The starting design was a nanobody that sat against a CBS domain-containing protein from Bacillales, with CDR3 lying along a target strand and the loop leading into it, and CDR1 and CDR2 reaching the surface nearby. All structures and binding outcomes here came from a predictive model, and none was measured in the laboratory.

Target sequence: MQAYEIMINQVYKVKENDTVRSVIEKFIEHGISGLPVVNDRNEIVAYISDGDIMRYIGKTKDIVVDSFYYINVIKGEEFEERVEQILDLNVMKISKNKVIKVAWNAEIEKIAGILGKKQIKKLPVERNGVLVGIISRGDVIRNIFKSIL

Starting nanobody: EVQLLESGGGLVQPGGSLRLSCAASGRYADLEMMGWFRQAPGKGREFVATIERYGGRTYYGDSVKGRFTISRDNSKNTAYLQMNSLRAEDTAVYYCAAAEAILTQVDDAEDYDYWGQGTQVTVSS

Predicted starting complex, target first:
């Protein structure tokens, strides 16, 4: 059983010139937590998850400034400001550029091994350098076990 | 498990050439990435080159681009590194490395699953 037989062909994605707004819209509309970022040749250049968004909006930029008569903390941006600002960021500003992928003809045993060994939830599938699908741990479980339960 | 068997190192004069080989054997020896890292004395491991299984896509470290050529023969599960115009700074132990997955970031040694024993290359007059 090979990757192209078990993968999800309808892969939600964004382009490297898109904003985080586009990512969040797809997360909400489709109930997904991560998606690949592609170039104009449909090659994967990055991956962005809800965790990447959480790290941005949850961070604090407070700065301690020492002066001659008191110690100041310069408060960073308010949470609400970070939430609004992230929408207009270019997606590449917070995406991870390290992406592990499998070939379209990869055997299911190899796919299961990679998912387990690397402790990753999803594997993008490529053919001839371009994104053609995505495989989750659930896709592997369903395809291995559904016929023997 | 996959084993990587390296060959082809040695002593060579500046400007000379060497060809390294790395043969993969064992269960699932159909590796998506095959390549080399090197480590000079007192330095960290440096990415040299890697090649994808399909499509012939190759990647090179900046220090070797234009001088080294990586290739592979998938019927033999073997990668080759042709090293031309060798310089003293190319002196290092060269480690074959391979990955089961296709990598977007090819220069991170942590993403390679299998490693050879290392082959000494010495460039000296």
């Amino acid at each position: 059983m090979q990757a192209y037989e078990i993968m999800i062909n309808q892969v939600y994605k964004v382009k490297e010139n898109d904003t985080v707004r586009s990512v969040i819209e797809k997360f909400i509309e489709h109930g997904i937590s991560g998606l690949p970022v592609v170039n104009d040749r449909n090659e994967i250049v990055a991956y962005i998850s809800d965790g990447d968004i959480m790290r941005y909006i949850g961070k604090t930029k407070d700065i301690v400034v020492d002066s001659f008569y008191y110690i100041n903390v310069i408060k960073g941006e308010e949470f609400e400001e970070r939430v609004e600002q992230i929408l207009d960021l270019n997606v590449m500003k917070i995406s991870k550029n390290k992406v592990i992928k499998v070939a379209w003809n990869a055997e299911i045993e190899k796919i299961a091994g990679i998912l387990g060994k690397k402790q990753i939830k999803k594997l993008p599938v490529e053919r001839n350098g371009v994104l053609v699908g995505i495989i989750s741990r659930g896709d592997v479980i369903r395809n291995i076990f559904k016929s023997i339960l | 498990e996959v084993q990587l068997l390296e060959s082809g190192g040695g002593l060579v004069q500046p400007g000379g050439s060497l060809r390294l080989s790395c043969a993969a054997s064992g269960r699932y020896a159909d590796l998506e990435m095959m390549g080399w890292f090197r480590q000079a004395p007192g330095k960290g491991r440096e990415f040299v080159a890697t090649i994808e299984r399909y499509g012939g896509r190759t990647y090179y470290g900046d220090s070797v681009k234009g001088r080294f050529t990586i290739s592979r023969d998938n019927s033999k599960n073997t990668a080759y590194l042709q090293m031309n115009s060798l310089r003293a700074e190319d002196t290092a132990v060269y480690y074959c490395a391979a990955a089961e997955a296709i990598l977007t970031q090819v220069d991170d040694a942590e993403d390679y699953d299998y490693w050879g024993q290392g082959t000494q290359v010495t460039v000296s007059s």

Numbering runs sequentially along each chain, with no antibody scheme. In CDR3, Ile102 and Thr104 paired their backbones with the target's Lys101 and Val99, while Asp108, Asp111, Glu100 and Asp113 formed salt bridges with its Lys98, Lys117 and Lys118. CDR1 met the target's helical Glu109 and Lys110, and CDR2 its Glu43 and Asn105. Each round made swaps in the reference, the best nanobody so far, and was judged against it.

The first round combined Y54E in CDR2 with Q105V in CDR3. Tyr54 had hydrogen-bonded to the target's Asn105, and Gln105 had rested against its Lys98. Predicted binding was stronger, and this variant became the reference. Glu54 found no steady partner, while Val105 packed against both Asn97 and Lys98 of the target. Elsewhere, the nanobody's Arg53 was no longer close to the like-charged target Lys110, and its Asp111 lost a backbone hydrogen bond to Lys118. Better packing or less repulsion may explain the gain, but neither swap could be credited alone.

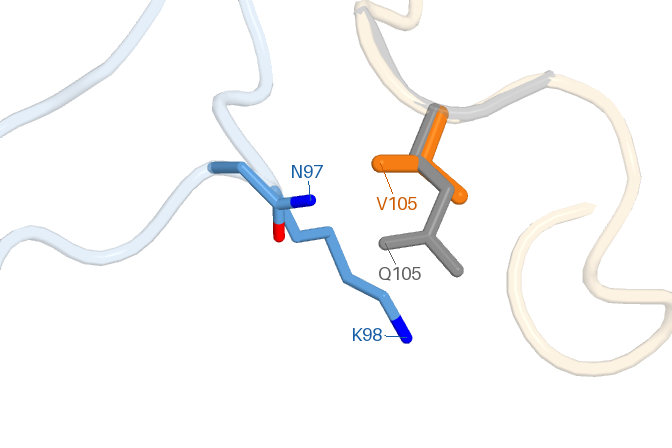
Q105V beside target Asn97 and Lys98, with the old side chain gray, the new one orange and the target's residues blue. Here and below, any dashes link polar atoms that lie close in one sampled model; some don't hold up in repeat predictions, and the text doesn't count them.

Next came D113N, at a CDR3 aspartate that formed a salt bridge with the target's Lys118. The predicted loss was large, and the model could no longer place the nanobody with confidence. Asparagine is nearly the same shape as aspartate but neutral, so the negative charge was probably what mattered beside this lysine-bearing helix.

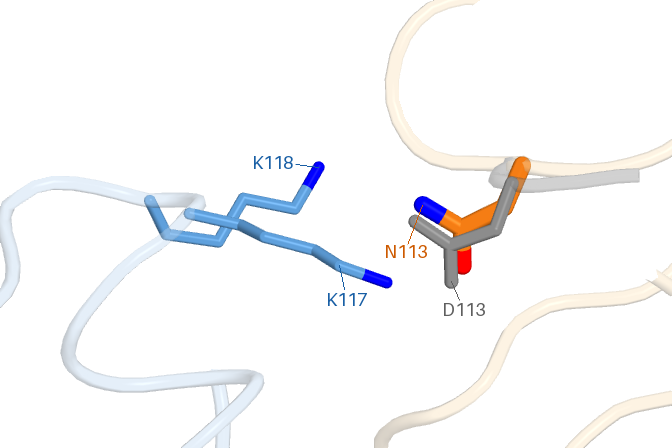
D113N with target Lys117 and Lys118.

Round three paired R53S with L103A. Arg53 in CDR2 only grazed the target's Ala103 and Asn105, and Leu103 in CDR3 lightly touched its Val99 and Ile100. Together the swaps were computed to be highly unfavorable, and no reliable pose emerged. Such faint contacts did not explain the result, though either side chain might have supported the shape of its own loop.

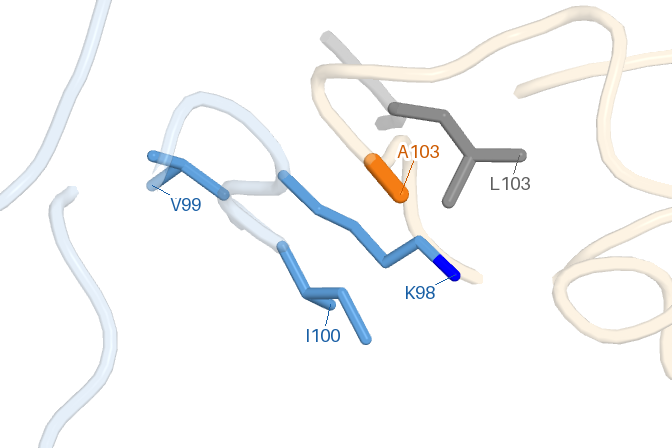
L103A near target Lys98, Val99 and Ile100, with the variant laid onto the earlier design's pose.

T104W and V105Y then changed two neighbors in CDR3. Besides its backbone pairing, Thr104 hydrogen-bonded to the main chain of the target's Asn97 and Val99 and packed against Val99 and Lys101; Val105 lay against Asn97 and Lys98. Predicted affinity was far lower, with no dependable placement of the nanobody. Two large rings may have crowded a stretch that ran close to the target's backbone, although their effects could not be separated.

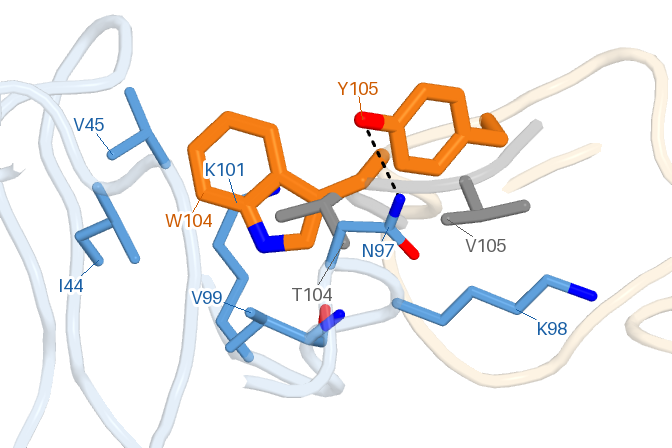
T104W and V105Y among target Ile44, Val45, Asn97, Lys98, Val99 and Lys101.

In round five the swap was I102E. Ile102 paired its backbone with the target's Lys101 and packed against that residue, Ala103 and Glu126. The change was expected to hurt badly, and it left the pose uncertain. Glutamate would put a charge where a hydrophobic side chain had nestled, next to the target's own negative Glu126, which likely made it a poor fit on both counts.

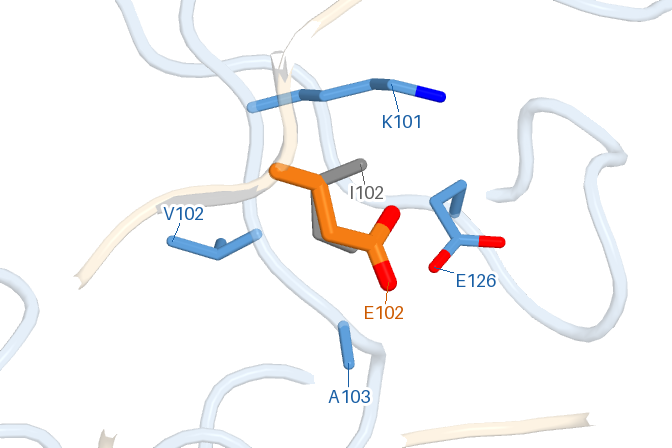
I102E with target Lys101, Val102, Ala103 and Glu126.

The sixth round tried R53W with V105G, replacing the arginine that brushed the target's Ala103 and Asn105 and the valine that lay on its Asn97 and Lys98. Predicted binding was much weaker, and the model settled on no convincing arrangement. Glycine would remove packing and loosen CDR3, while tryptophan might crowd CDR2; either could have been responsible.

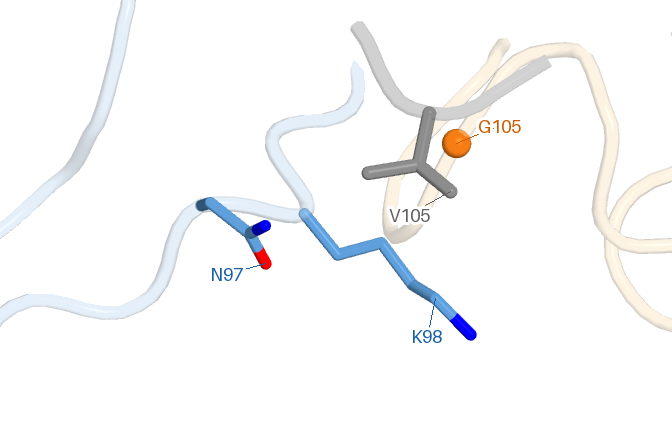
V105G beside target Asn97 and Lys98, with the variant laid onto the earlier design's pose.

R53S returned in round seven, alongside T104V. Arg53 had only its light contacts, whereas Thr104 was hydrogen-bonded to the backbone of the target's Asn97 and Val99. The pair brought a large predicted loss. Ser53 made no lasting contact. Val104 kept the backbone pairing with Val99 and packed against the target's Ile44, Val45, Val99 and Lys101, and the nanobody's Ala101 gained packing on Ile100. Valine resembles threonine without the hydroxyl, however, and the side-chain hydrogen bonds were gone. Extra packing may have been poor compensation, but R53S could also have contributed.

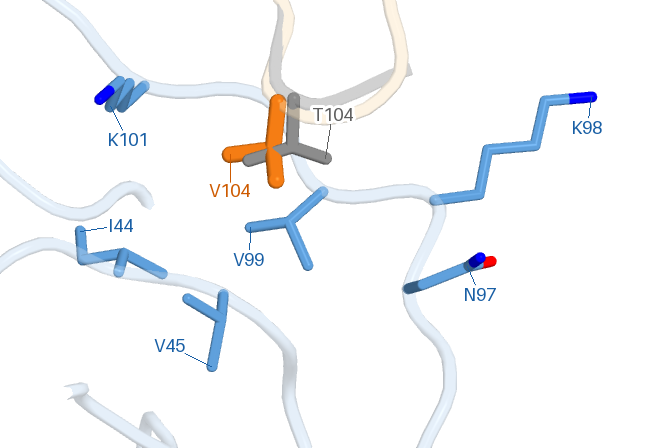
T104V among target Ile44, Val45, Asn97, Lys98, Val99 and Lys101.

Round eight made the swap E110L, at a CDR3 glutamate that only just reached the target's Lys118. Predicted affinity was lower. Leu110 had no steady contact with the target. The direct contacts explained little, but a negative charge near a lysine-rich surface could have been useful even without a salt bridge.

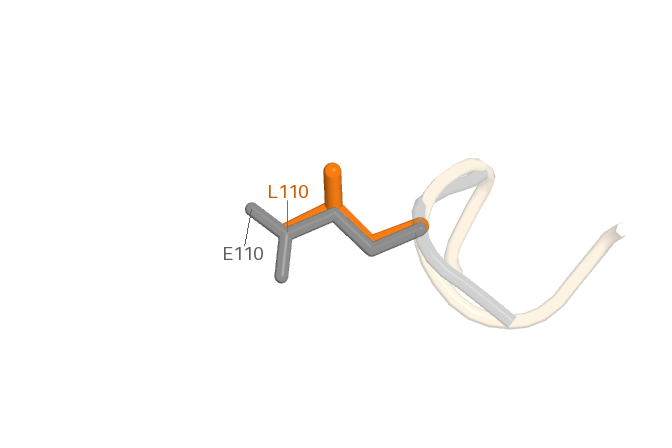
E110L, with no target residue close enough to be drawn.

Y28G and A109P followed together. Tyr28 in CDR1 hydrogen-bonded to and packed against the target's Glu109, while Ala109 in CDR3 had no regular partner. Predicted binding was essentially unchanged, and the reference stayed. Neither new residue held a contact, and the nanobody's Arg53 again came near the target's Lys110. The tyrosine's contacts appeared dispensable, unless the proline was offsetting their loss.

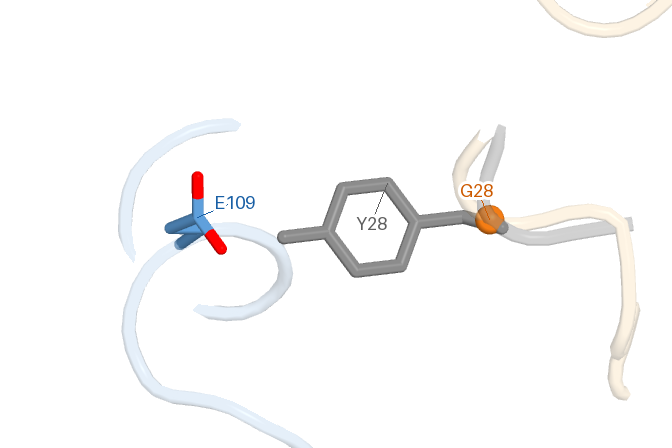
Y28G beside target Glu109.

The tenth round tested A101T in CDR3, where the alanine lightly touched the target's Ile100, Lys101 and Ile114. It was computed to be strongly unfavorable, and no trustworthy pose was found. Light contact need not mean spare room: a branched, polar threonine may have fitted badly near two isoleucines and disturbed the backbone pairing next door.

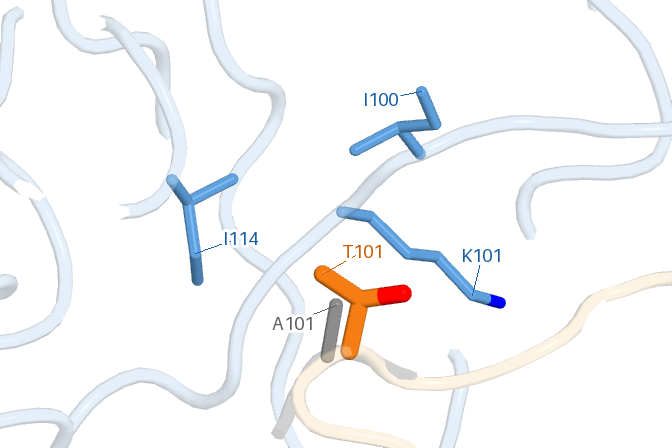
A101T with target Ile100, Lys101 and Ile114.

Round eleven combined Y28R with L103I, exchanging the tyrosine bonded to the target's Glu109 and the leucine that skimmed its Val99 and Ile100. A large predicted loss followed. Arg28 packed against Glu109 without a hydrogen bond or salt bridge, Ile103 kept the same faint contacts, and the nanobody's Asp111 stopped packing on the target's Lys98. Since glycine had been tolerated at position 28, the missing hydrogen bond was an unlikely explanation. A positive charge near the target's lysines, or altered branching within CDR3, was more plausible.

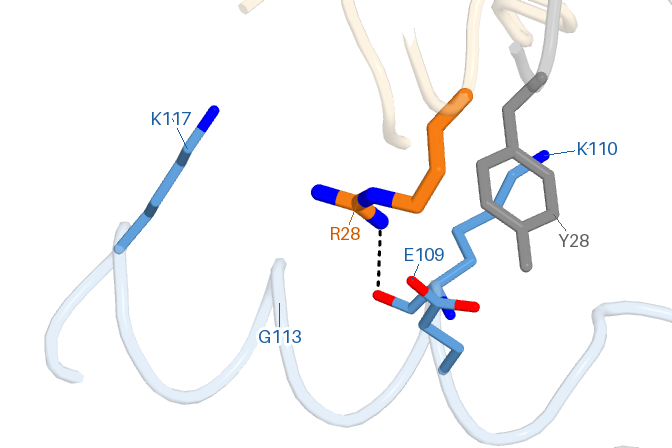
Y28R with target Glu109, Lys110, Gly113 and Lys117.

A109P was then tried alone, at the CDR3 alanine with no steady target contact. It was expected neither to help nor to hurt, and it was not kept. Pro109 likewise stayed clear of the target. This suggested that proline had not been masking a cost of Y28G in round nine.

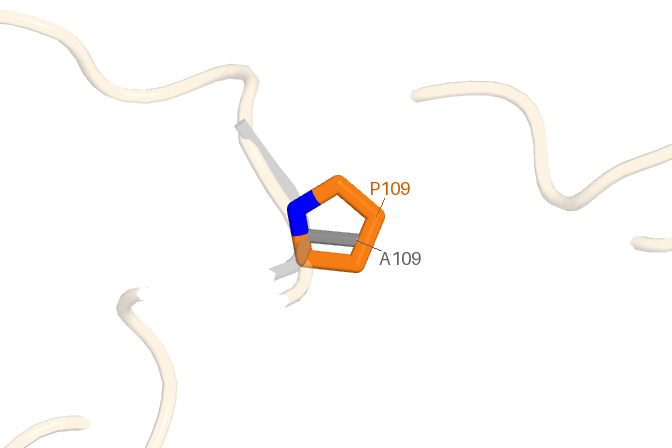
A109P, with no target residue near enough to be shown.

In round thirteen, R27F and D108Q replaced two salt-bridging residues: Arg27 in CDR1, paired with the target's Glu109, and Asp108 in CDR3, paired with its Lys98. Predicted binding was weaker. Phe27 had no stable contact, Gln108 only brushed Lys98, and the nanobody's Tyr28 lost its hydrogen bond to Glu109. The nanobody's Glu110 took up a salt bridge with Lys98, which may have softened the loss of two charge pairs, whose separate costs remained unknown.

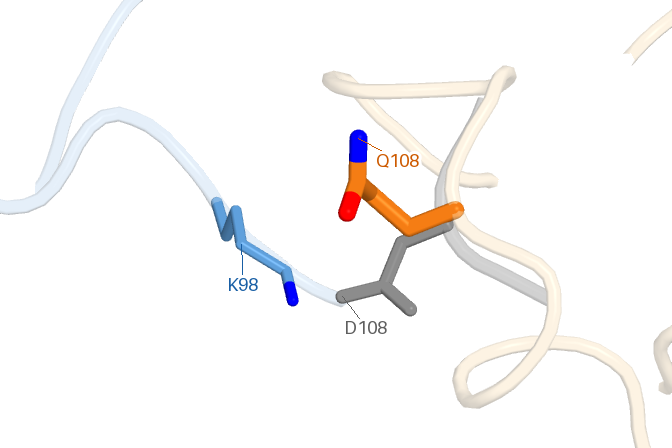
D108Q beside target Lys98.

The next swap was E32F, at a CDR1 glutamate that formed a salt bridge with the target's Lys110. Predicted affinity fell sharply. Phe32 packed against the target's Ala103 instead, and the nanobody's Glu100 lost its backbone hydrogen bond to Lys110. A new hydrophobic contact apparently could not replace the polar interactions around that lysine, and the ring's bulk may have added to the cost.

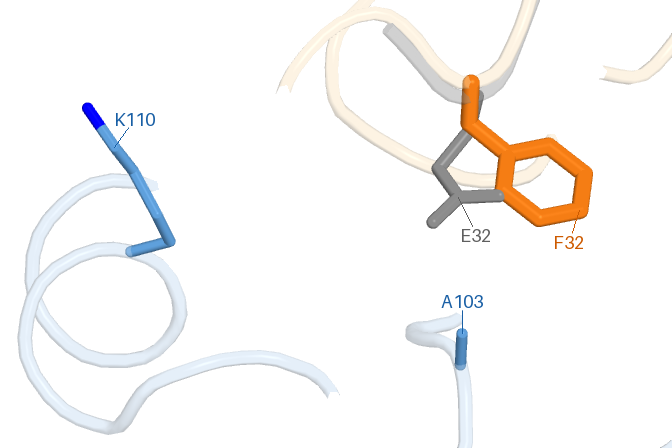
E32F with target Ala103 and Lys110.

Round fifteen introduced G55T in CDR2, where the glycine made no consistent contact with the target. The result was a predicted gain, and this variant became the reference. Thr55 packed against Asn128 in a target loop. A modest side chain probably filled unused space at the edge of the interface, and may also have steadied CDR2.

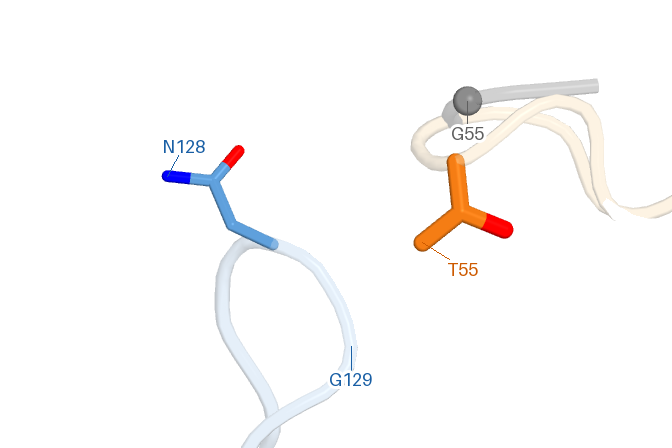
G55T with target Asn128 and Gly129.

Round sixteen made the swap T104F, at the threonine that hydrogen-bonded to the target's Asn97 and Val99 backbone and packed on Val99 and Lys101. It was expected to hurt severely, and the nanobody could not be placed reliably. Phenylalanine is bulky and lacks a hydroxyl. Together with the tryptophan and valine variants, this pointed to a site suited to a small side chain able to hydrogen-bond.

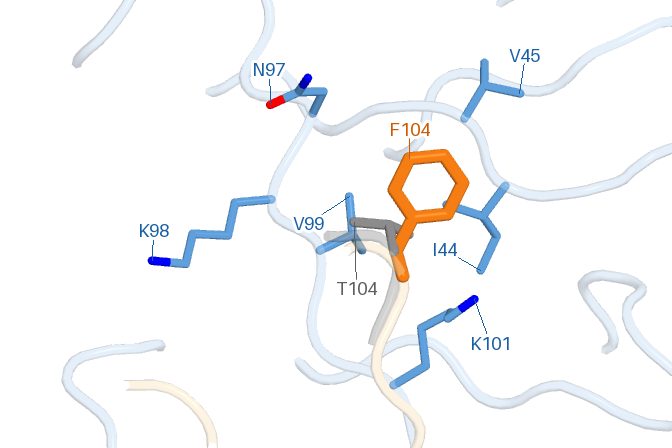
T104F among target Ile44, Val45, Asn97, Lys98, Val99 and Lys101.

The best design overall came from round fifteen and carried Y54E, G55T and Q105V. Its predicted binding was much stronger than that of the start, and its interface was modelled with confidence.

Final nanobody: EVQLLESGGGLVQPGGSLRLSCAASGRYADLEMMGWFRQAPGKGREFVATIERETGRTYYGDSVKGRFTISRDNSKNTAYLQMNSLRAEDTAVYYCAAAEAILTVVDDAEDYDYWGQGTQVTVSS

In this complex, the nanobody's Glu54 hydrogen-bonded to the target's Trp104 and the backbone of Asn128, Arg53 bonded to Asn105, and Asp113 bridged both Lys117 and Lys118. Glu32 no longer showed a steady salt bridge with the target's Lys110.

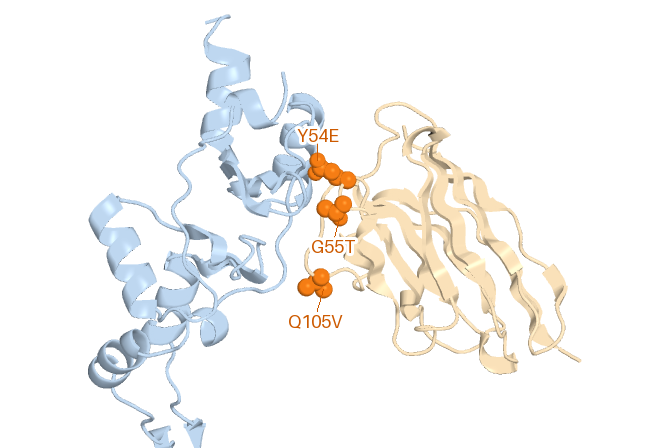
The whole final complex, with the target pale blue, the nanobody pale orange and the side chains that differ from the start as orange spheres.

The predictions favor a binder whose CDR3 pairs with the target's backbone at Val99 and Lys101, with a small residue at binder position 101, a hydrophobic isoleucine at 102 and threonine's hydroxyl at 104. Leu103 and Val105 are best retained, though they were judged only in paired swaps. Around this core, the target's lysines favor acidic partners, most clearly the binder's Asp113 and Glu32, with support from Glu110 and possibly Asp108. In CDR2, the predictions favor threonine at 55 against the target's Asn128, and leaving Arg53 and Glu54 in place. Binder positions 28 and 109 appear more forgiving, at least of glycine and proline respectively. The changes to avoid are added bulk at 101 or 104, a negative charge at 102, and trading the acidic residues that face the target's lysines for neutral or hydrophobic ones.